The target was a DUF4276 family protein from Desulfobacteraceae, and the sequence used may represent just one domain of it. Its binding site was a mostly helical surface near the C-terminus, addressed here by a 78-residue minibinder.

Target sequence: MNLYFFVEGRRTERKVYRAWIQHVFPELKESDRIEDVKKNNFFIISGGGYPAYKDRIPSSITDIQTHGNIDYFFVCVDAEEDDPDEKFNEIENIITEQAQIPQHAVIVANCCIETWFLGNTAMMKKTPENVKLREFRQFYDVSVQDPENMGCPSDYVFKAHFHEDYLKEMFREKRLSYSKEHPGAVLDKSYFSALANRYKQTGHIRSFGKLCDIFHSLLLVYHAVEESA

Starting binder sequence: MSPREKVEEANRRYEELAAQVKSPADIARVLADPENLKAFKDYIYLSADFDKAFEALKYLKKNLSREELEEIKARLLE

Predicted starting complex, target first:
């Protein structure tokens, strides 16, 4: 099975998807170049952020058509301040306007990938010592309420900035650090498992849940027909 | 039914399904039943972590013919 991932960001998303794909599909190897994809490989390319990534999606489809041998194409983007359904339709239309469309999925993180990481209830202490974390939890307790329904306080212009700051304070309370360059514990198999469990037990972080559901479908296909072929 | 109750039911139905498999030869017959196939699908999607799902599918691949696997795959993706 060969997978192609188009991810919006150039650092965080590439590292996260690499780690998560390896956790779910331990027999797949990352290829640095599309032409090196042969058997049981995955390839990740960054779109370079909004809006530049929209012009690069057709190029990725052309590469898939030209080099062949890709079983599934993922486009992974953040909704940010946009309606997630409108963002989905925008990306889906770009893909479906192409000729000979590969089998694909559009994953829209609502509102961003850090929103997913907030779903790990193990990262919230019962009694936080950090004053900033106590203030964030009082505003919105991500360990109880769906992080995808969280907005931001009035002193934040963008939800994604608040979600990232919240995550950083949760990490700091655990004597860990998170940054876009060094995502840290979010790369761990146990962290991915905690997010999957949050989704299965509560229905929270549903945009992450879509990724989990597709990974389960591919796991079935991969093992059901991944033979001497 | 709540998400938690769905997970608990998926676990229970999988245990009932697994109890019907006395030997590897039983697998194709047991999964031919649509209710057992649904229970297996629900276990993989709702209850099993990815390691448990991986081991369950690896067991099927080891003990089923290619033709049997392709038939089960087609039914799971319906």
């Amino acid at each position: 099975m060969n997978l192609y991932f188009f991810v919006e960001g150039r650092r965080t998303e590439r590292k996260v998807y690499r780690a998560w794909i390896q956790h779910v599909f331990p027999e797949l190897k990352e290829s640095d170049r599309i032409e090196d994809v042969k058997k049981n490989n995955f390839f990740i390319i960054s779109g370079g952020g909004y809006p530049a990534y929209k012009d690069r999606i057709p190029s990725s489809i052309t590469d898939i058509q030209t080099h062949g041998n890709i079983d599934y194409f993922f486009v992974c983007v953040d909704a940010e301040e946009d309606d997630p359904d409108e963002k989905f339709n925008e990306i889906e239309n770009i893909i479906t306007e192409q000729a000979q469309i590969p089998q694909h999925a559009v994953i829209v993180a609502n509102c961003c990938i850090e929103t997913w990481f907030l779903g790990n209830t193990a990262m919230m202490k019962k009694t936080p010592e950090n004053v900033k974390l106590r203030e964030f939890r009082q505003f919105y307790d991500v360990s109880v309420q769906d992080p995808e329904n969280m907005g931001c306080p009035s002193d934040y212009v963008f939800k994604a900035h608040f979600h990232e700051d919240y995550l950083k304070e949760m990490f700091r309370e655990k004597r860990l650090s998170y940054s876009k360059e060094h995502p840290g514990a979010v790369l761990d198999k146990s962290y991915f498992s905690a997010l999957a469990n949050r989704y299965k037990q509560t229905g929270h972080i549903r945009s992450f849940g879509k990724l989990c559901d597709i990974f389960h479908s591919l796991l079935l296909v991969y093992h059901a027909v991944e033979e001497s072929a | 039914m709540s998400p938690r109750e769905k997970v608990e039911e998926a676990n229970r139905r999988y245990e009932e399904l697994a109890a019907q498999v006395k030997s590897p030869a039983d697998i194709a017959r047991v999964l031919a039943d649509p209710e057992n196939l649904k229970a297996f699908k629900d276990y993989i999607y709702l209850s099993a972590d990815f390691d448990k799902a991986f081991e369950a599918l690896k067991y099927l691949k080891k003990n089923l013919s290619r033709e049997e696997l392709e038939e089960i795959k087609a039914r799971l993706l319906e």

The site ran from target K189 to the end of the chain, with a contribution from V24. Target V24, F192, C212, F215, H216 and L219 formed a largely hydrophobic pocket, flanked by K200 and Q201 on one side and by L220, H223 and A224 on the other. All structures and binding outcomes described here came from computational prediction, not from experiment. Each variant carried one binder mutation and was compared with the template, meaning the best design up to that point.

L46Y, in the binder's third helix, was predicted to be neutral. The leucine only grazed target K200, and the tyrosine did the same. With so little of either side chain at the interface, the larger ring apparently had nothing to add, and the starting design remained the template.

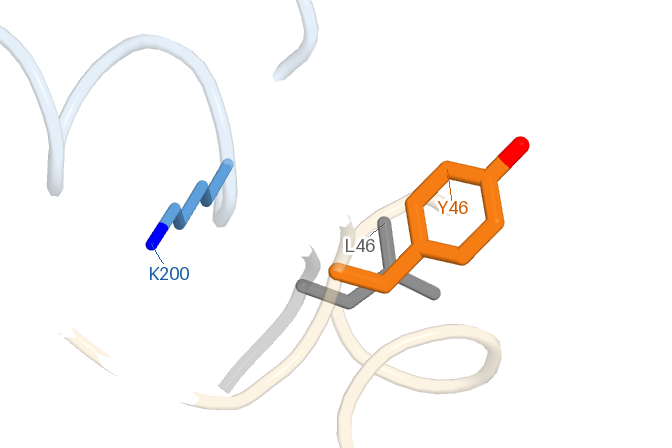
L46Y is shown near target K200, with the old side chain in gray, the new one in orange and the target residue in blue. Only one of the repeated predictions is pictured each time, with dashes for its possible hydrogen bonds; the text counts only contacts that most of the models share.

L76M, in the fifth helix, was expected to leave affinity about where it was. Leucine and methionine both rested against target L220. They are hydrophobic and similar in size, which probably made them interchangeable here. L76 was retained.

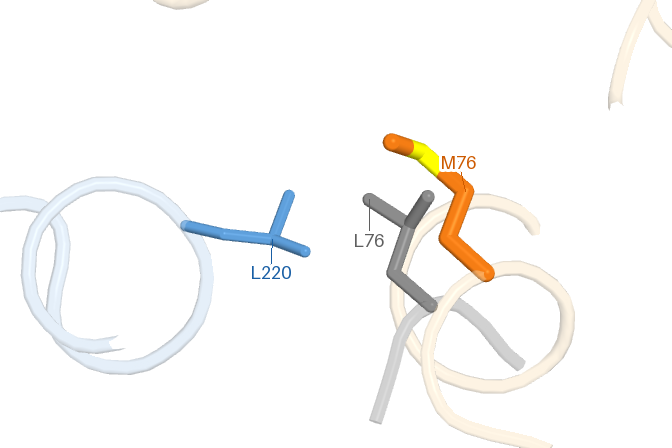
L76M is shown beside target L220.

Y45H, in the third helix, was a predicted loss. The tyrosine had lain across target H216, S217 and L220 and formed a hydrogen bond with S217. The variant could not be placed on the target with confidence, so its contacts were unknown. A smaller, more polar ring may have been a poor cover for L220, and the mutation was dropped.

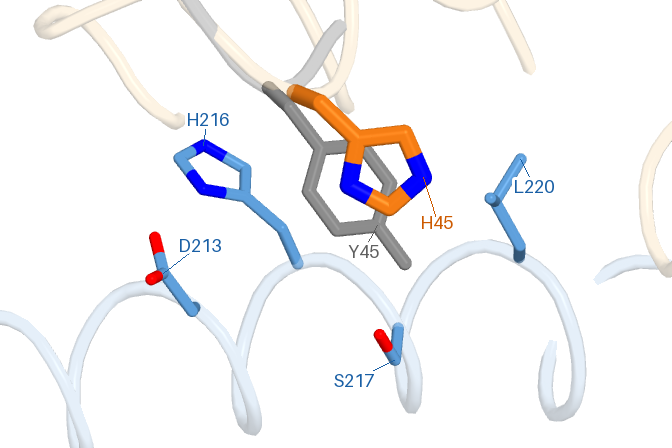
Y45H is shown with target D213, H216, S217 and L220.

K61H, in the fourth helix, was expected to reduce affinity. The lysine had formed a salt bridge with target E226, while the histidine variant gave no reliable binding geometry. Histidine is shorter and mostly uncharged at neutral pH, so it would probably struggle to replace that pairing. The template kept K61.

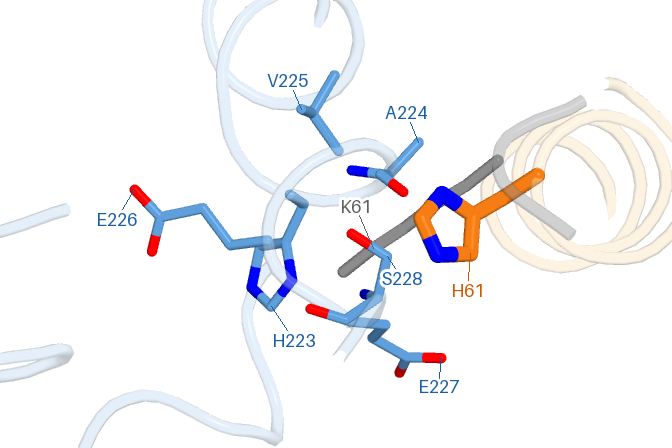
K61H is shown with target residues H223 through S228.

V7I, in the first helix, was predicted to be deleterious and was not kept. The valine had sat against target K200 and Q201. Isoleucine adds just one methylene group, yet the modelled complex became uncertain. A tight fit at this spot is possible, but there were no dependable new contacts to confirm it.

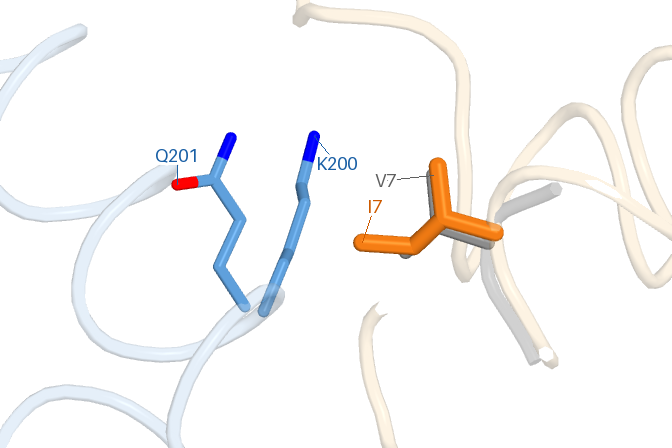
V7I is shown next to target K200 and Q201.

For R4Y, also in the first helix, the prediction was a loss. The arginine had made only marginal contact with target Q201, and the tyrosine variant had no well-defined position on the target. The mutation replaced a flexible, charged side chain with a rigid ring, but so faint an original contact did not explain the result. R4 stayed.

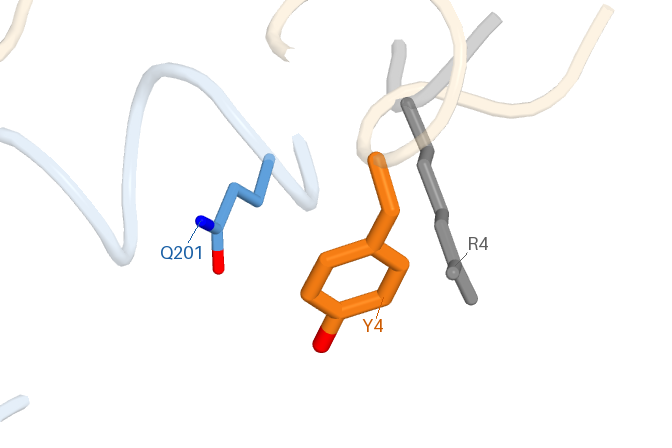
R4Y is shown near target Q201.

K73Y, in the fifth helix, was expected to enhance affinity. The lysine had touched target A224 and V225, whereas the tyrosine lay against H223 and A224. A flat aromatic ring plausibly covered this stretch of helix better than a flexible, charged chain. Binder Y45 lost its hydrogen bond to target S217, without cancelling the benefit. This variant became the template.

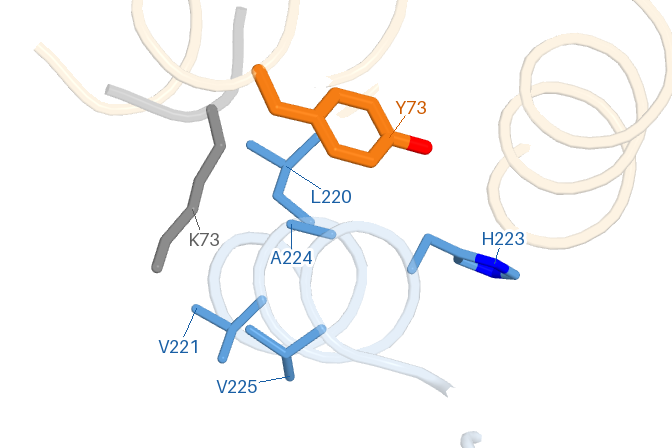
K73Y is shown with target L220, V221, H223, A224 and V225.

F54P, in the fourth helix, was predicted to be deleterious. In the current template the phenylalanine contacted target P26, Y222 and H223, while the proline touched L219 and H223. Binder A48 and L77 gained contacts with target A196 and V221, respectively, but binder I44 lost its backbone hydrogen bond to H216 and binder L57 left L219. Proline lacks the amide hydrogen that helical bonding needs, so it may have distorted the helix. It was discarded.

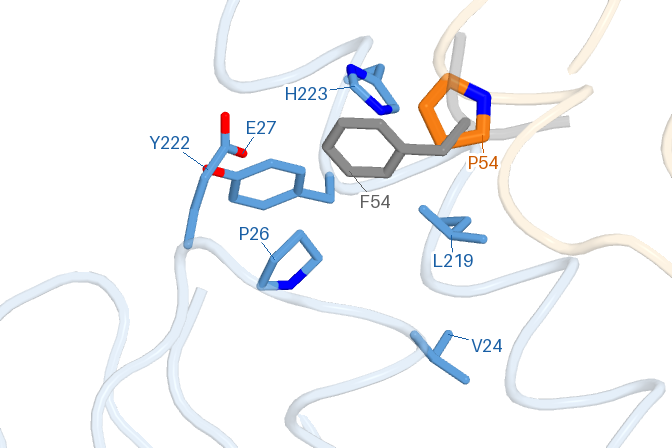
F54P is shown with target V24, P26, E27, L219, Y222 and H223.

I44D, in the third helix, brought a large predicted loss. The isoleucine had contributed a backbone hydrogen bond to target H216, and the aspartate variant yielded no trustworthy complex. Aspartate has the same backbone atoms, so the cause more likely lay in placing a charge near target L220 or in disturbing the binder's own packing. I44 was kept.

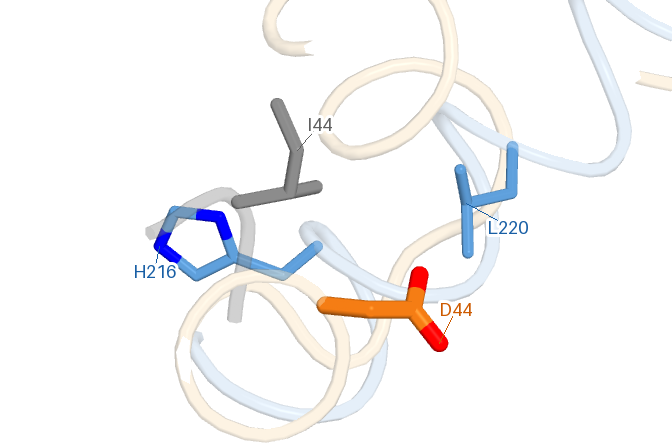
I44D is shown with target H216 and L220, with the variant laid onto the earlier design's pose.

F54S was expected to enhance affinity greatly. The serine gave up the phenylalanine's contacts with target P26 and Y222, but stayed against H223 and formed a hydrogen bond with it. Binder K58 also reached H223, and binder A48 settled onto target A196. Removing the bulky ring may have let the fourth helix seat better. Smaller size alone was evidently not enough, given the proline result, and serine also offered a hydroxyl and an ordinary backbone. The template now carried K73Y and F54S.

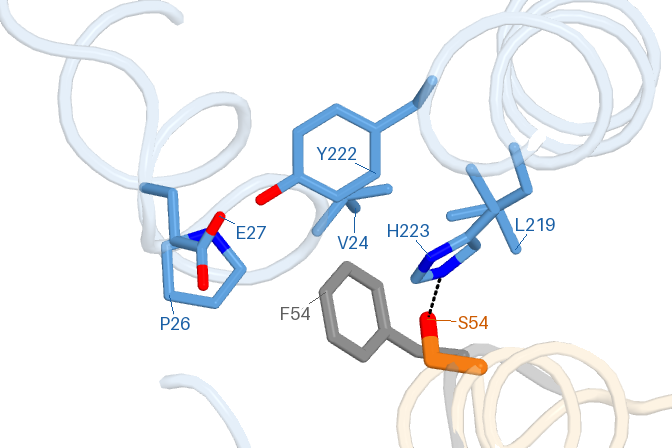
F54S is shown with target V24, P26, E27, L219, Y222 and H223.

F50M, in the fourth helix, was predicted to be strongly deleterious. The phenylalanine had filled the pocket of target V24, F192, C212, F215, H216 and L219, and methionine reached all of these except L219. Backbone hydrogen bonds from binder Y45 to K200 and from binder S47 to H216 disappeared, as did the contact of binder A48 with A196. New contacts by binder K61, R66 and Y73 farther along the target helix did not compensate. A flexible chain probably filled the pocket less well than a rigid ring, and F50 stayed.

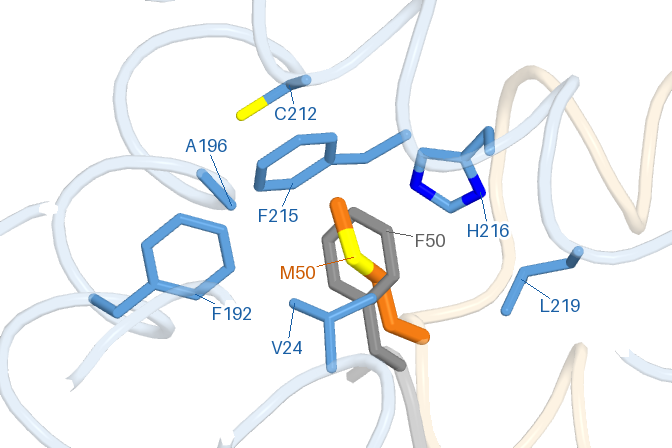
F50M is shown among target V24, F192, A196, C212, F215, H216 and L219.

I44T was expected to reduce affinity and was set aside. Threonine preserved the backbone hydrogen bond to target H216, but neighbouring binder Y45 shifted away from S217 and L220, forming hydrogen bonds with D213 and, through the backbone, with H216. Taken with the aspartate result, this suggested that a hydrophobic side chain at position 44 helped hold the segment in place.

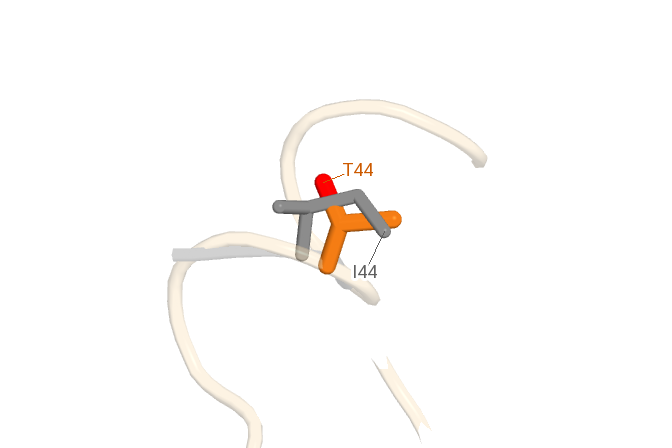
I44T is shown alone, as no target residue was close enough to be drawn.

K58R, in the fourth helix, was predicted to be neutral. Arginine leaned on target H223 just as lysine had, and kept the positive charge. Binder K61 gained a hydrogen bond to the backbone of target E226, while binder S54 lost its bond to H223, changes that may have offset each other. The template kept K58.

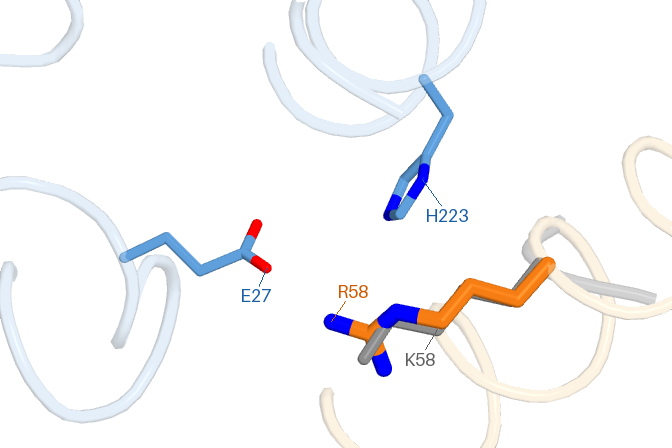
K58R is shown with target E27 and H223.

Y73R gave a predicted loss. Arginine held on to target A224 but lost the tyrosine's contact with H223, and binder Y45 came away from target L220. Like the original lysine, it was a long, positively charged residue that missed H223, which supported the idea that a ring suited this position. Y73 was retained.

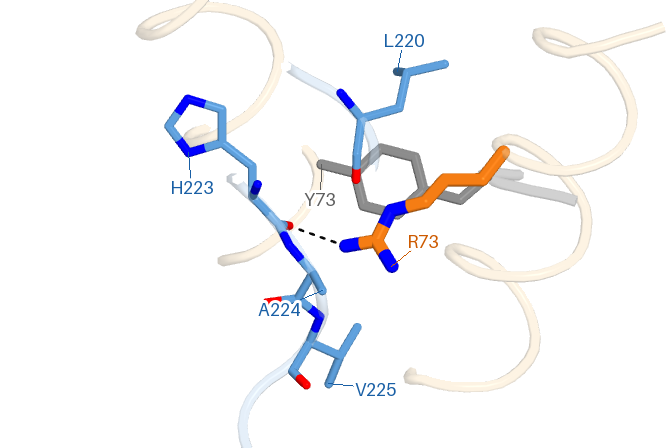
Y73R is shown with target L220, H223, A224 and V225.

F50Y was expected to reduce affinity sharply. The tyrosine stayed in the pocket and formed hydrogen bonds with target H216 and the backbone of C212. However, it no longer touched L219, and binder L76 lost contact with target L220. The new bonds apparently did not repay the cost of fitting a hydroxyl into a tight, mostly nonpolar space. The phenylalanine was kept.

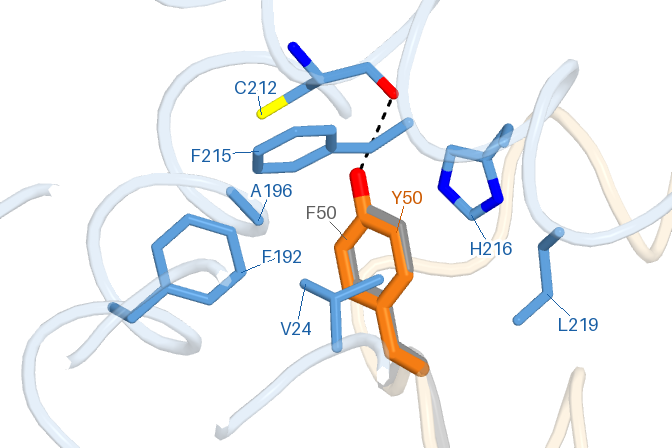
F50Y is shown among target V24, F192, A196, C212, F215, H216 and L219.

L57V, in the fourth helix, was predicted to be deleterious. Leucine had spanned target L219, L220 and H223, and the shorter valine missed L219. Binder A48 gained a backbone hydrogen bond to K200 but left A196, while binder Y45 and S47 lost their backbone bonds to K200 and H216. Valine's shorter reach and weaker helix preference may both have contributed, and L57 remained.

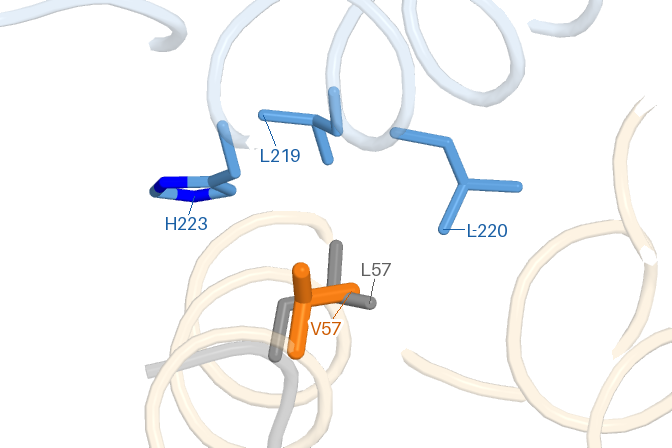
L57V is shown against target L219, L220 and H223.

With A53D, also in the fourth helix, came a large predicted loss. The alanine had only brushed target L219, and no convincing complex emerged for the variant. Although its contact was slight, the position lay between binder F50 and L57 along the helix, where a larger, charged side chain would probably be hard to bury. The mutation was not carried forward.

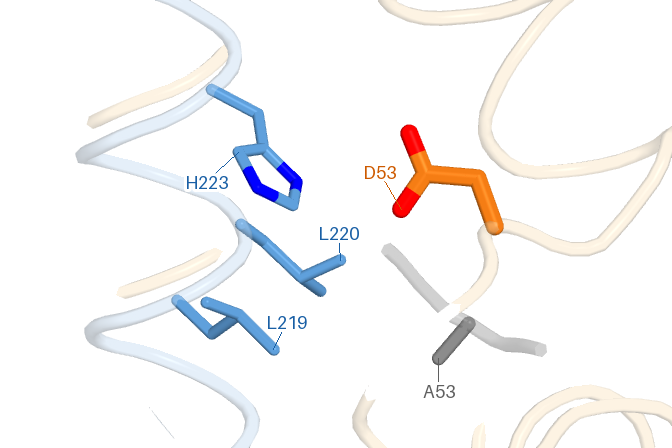
A53D is shown with target L219, L220 and H223.

Y45M was predicted to be beneficial. Methionine kept the backbone hydrogen bond to target K200 and the packing against H216 and L220, giving up only S217. Binder I44 now touched L220 while binder L76 left it. Binder K58 formed a salt bridge with target E27, and binder Y73 reached target E227. In light of the histidine result on the earlier template, the position seemed to value hydrophobic cover more than a ring. This variant became the template.

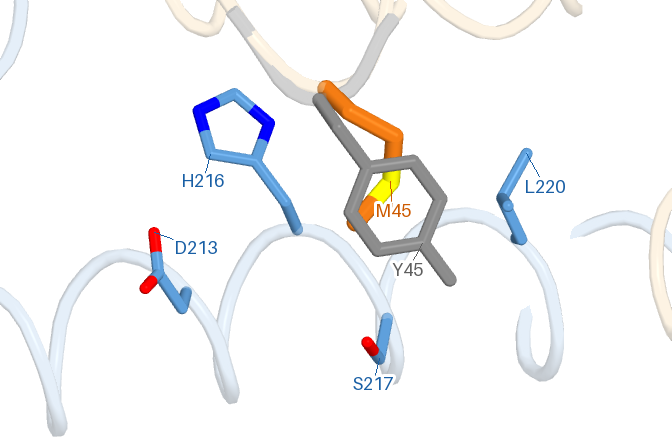
Y45M is shown with target D213, H216, S217 and L220.

The best design overall combined K73Y, F54S and Y45M. Its interface was modelled with confidence, and it represented a large predicted gain over the starting design.

Final binder sequence: MSPREKVEEANRRYEELAAQVKSPADIARVLADPENLKAFKDYIMLSADFDKASEALKYLKKNLSREELEEIYARLLE

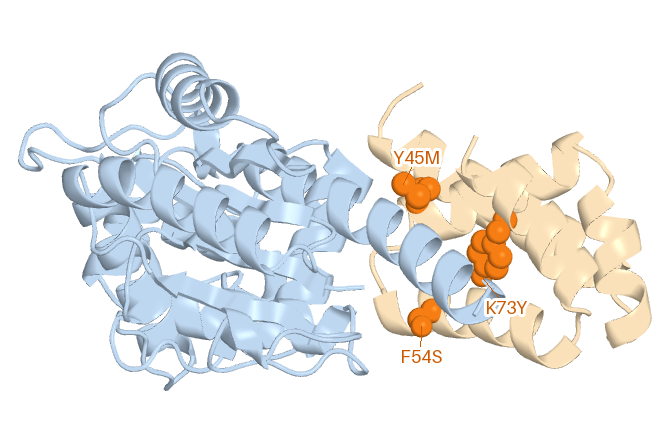
The final complex is shown with the target in pale blue, the binder in pale orange and the side chains that differ from the start as orange spheres.

The predictions favored an interface anchored by binder F50 in the pocket of target V24, F192, C212, F215 and H216, where neither methionine nor tyrosine was an adequate substitute. Beside it, target L219 and L220 called for hydrophobic cover, supplied by L57 on both and by I44 and M45 on L220. The backbone of binder residues 44, 45 and 47 added hydrogen bonds to target H216 and K200. Around target H223, the preferred arrangement was a small, polar serine at binder position 54 and an aromatic tyrosine at 73. At the edges, binder D51 and K58 paired with the opposite charges of target K189 and E27, although D51 was never varied and arginine served about as well at 58.

The predictions disfavored aspartate at binder positions 44 and 53, threonine at 44, histidine at 45 and 61, proline or the original phenylalanine at 54, a shorter side chain at 57, and lysine or arginine at 73. The first helix fared better with R4 and V7 than with the replacements tried, while the mutations at 46 and 76 made little difference. Overall, the modelled target favored close nonpolar packing at the centre of the site, with charges kept to its rim.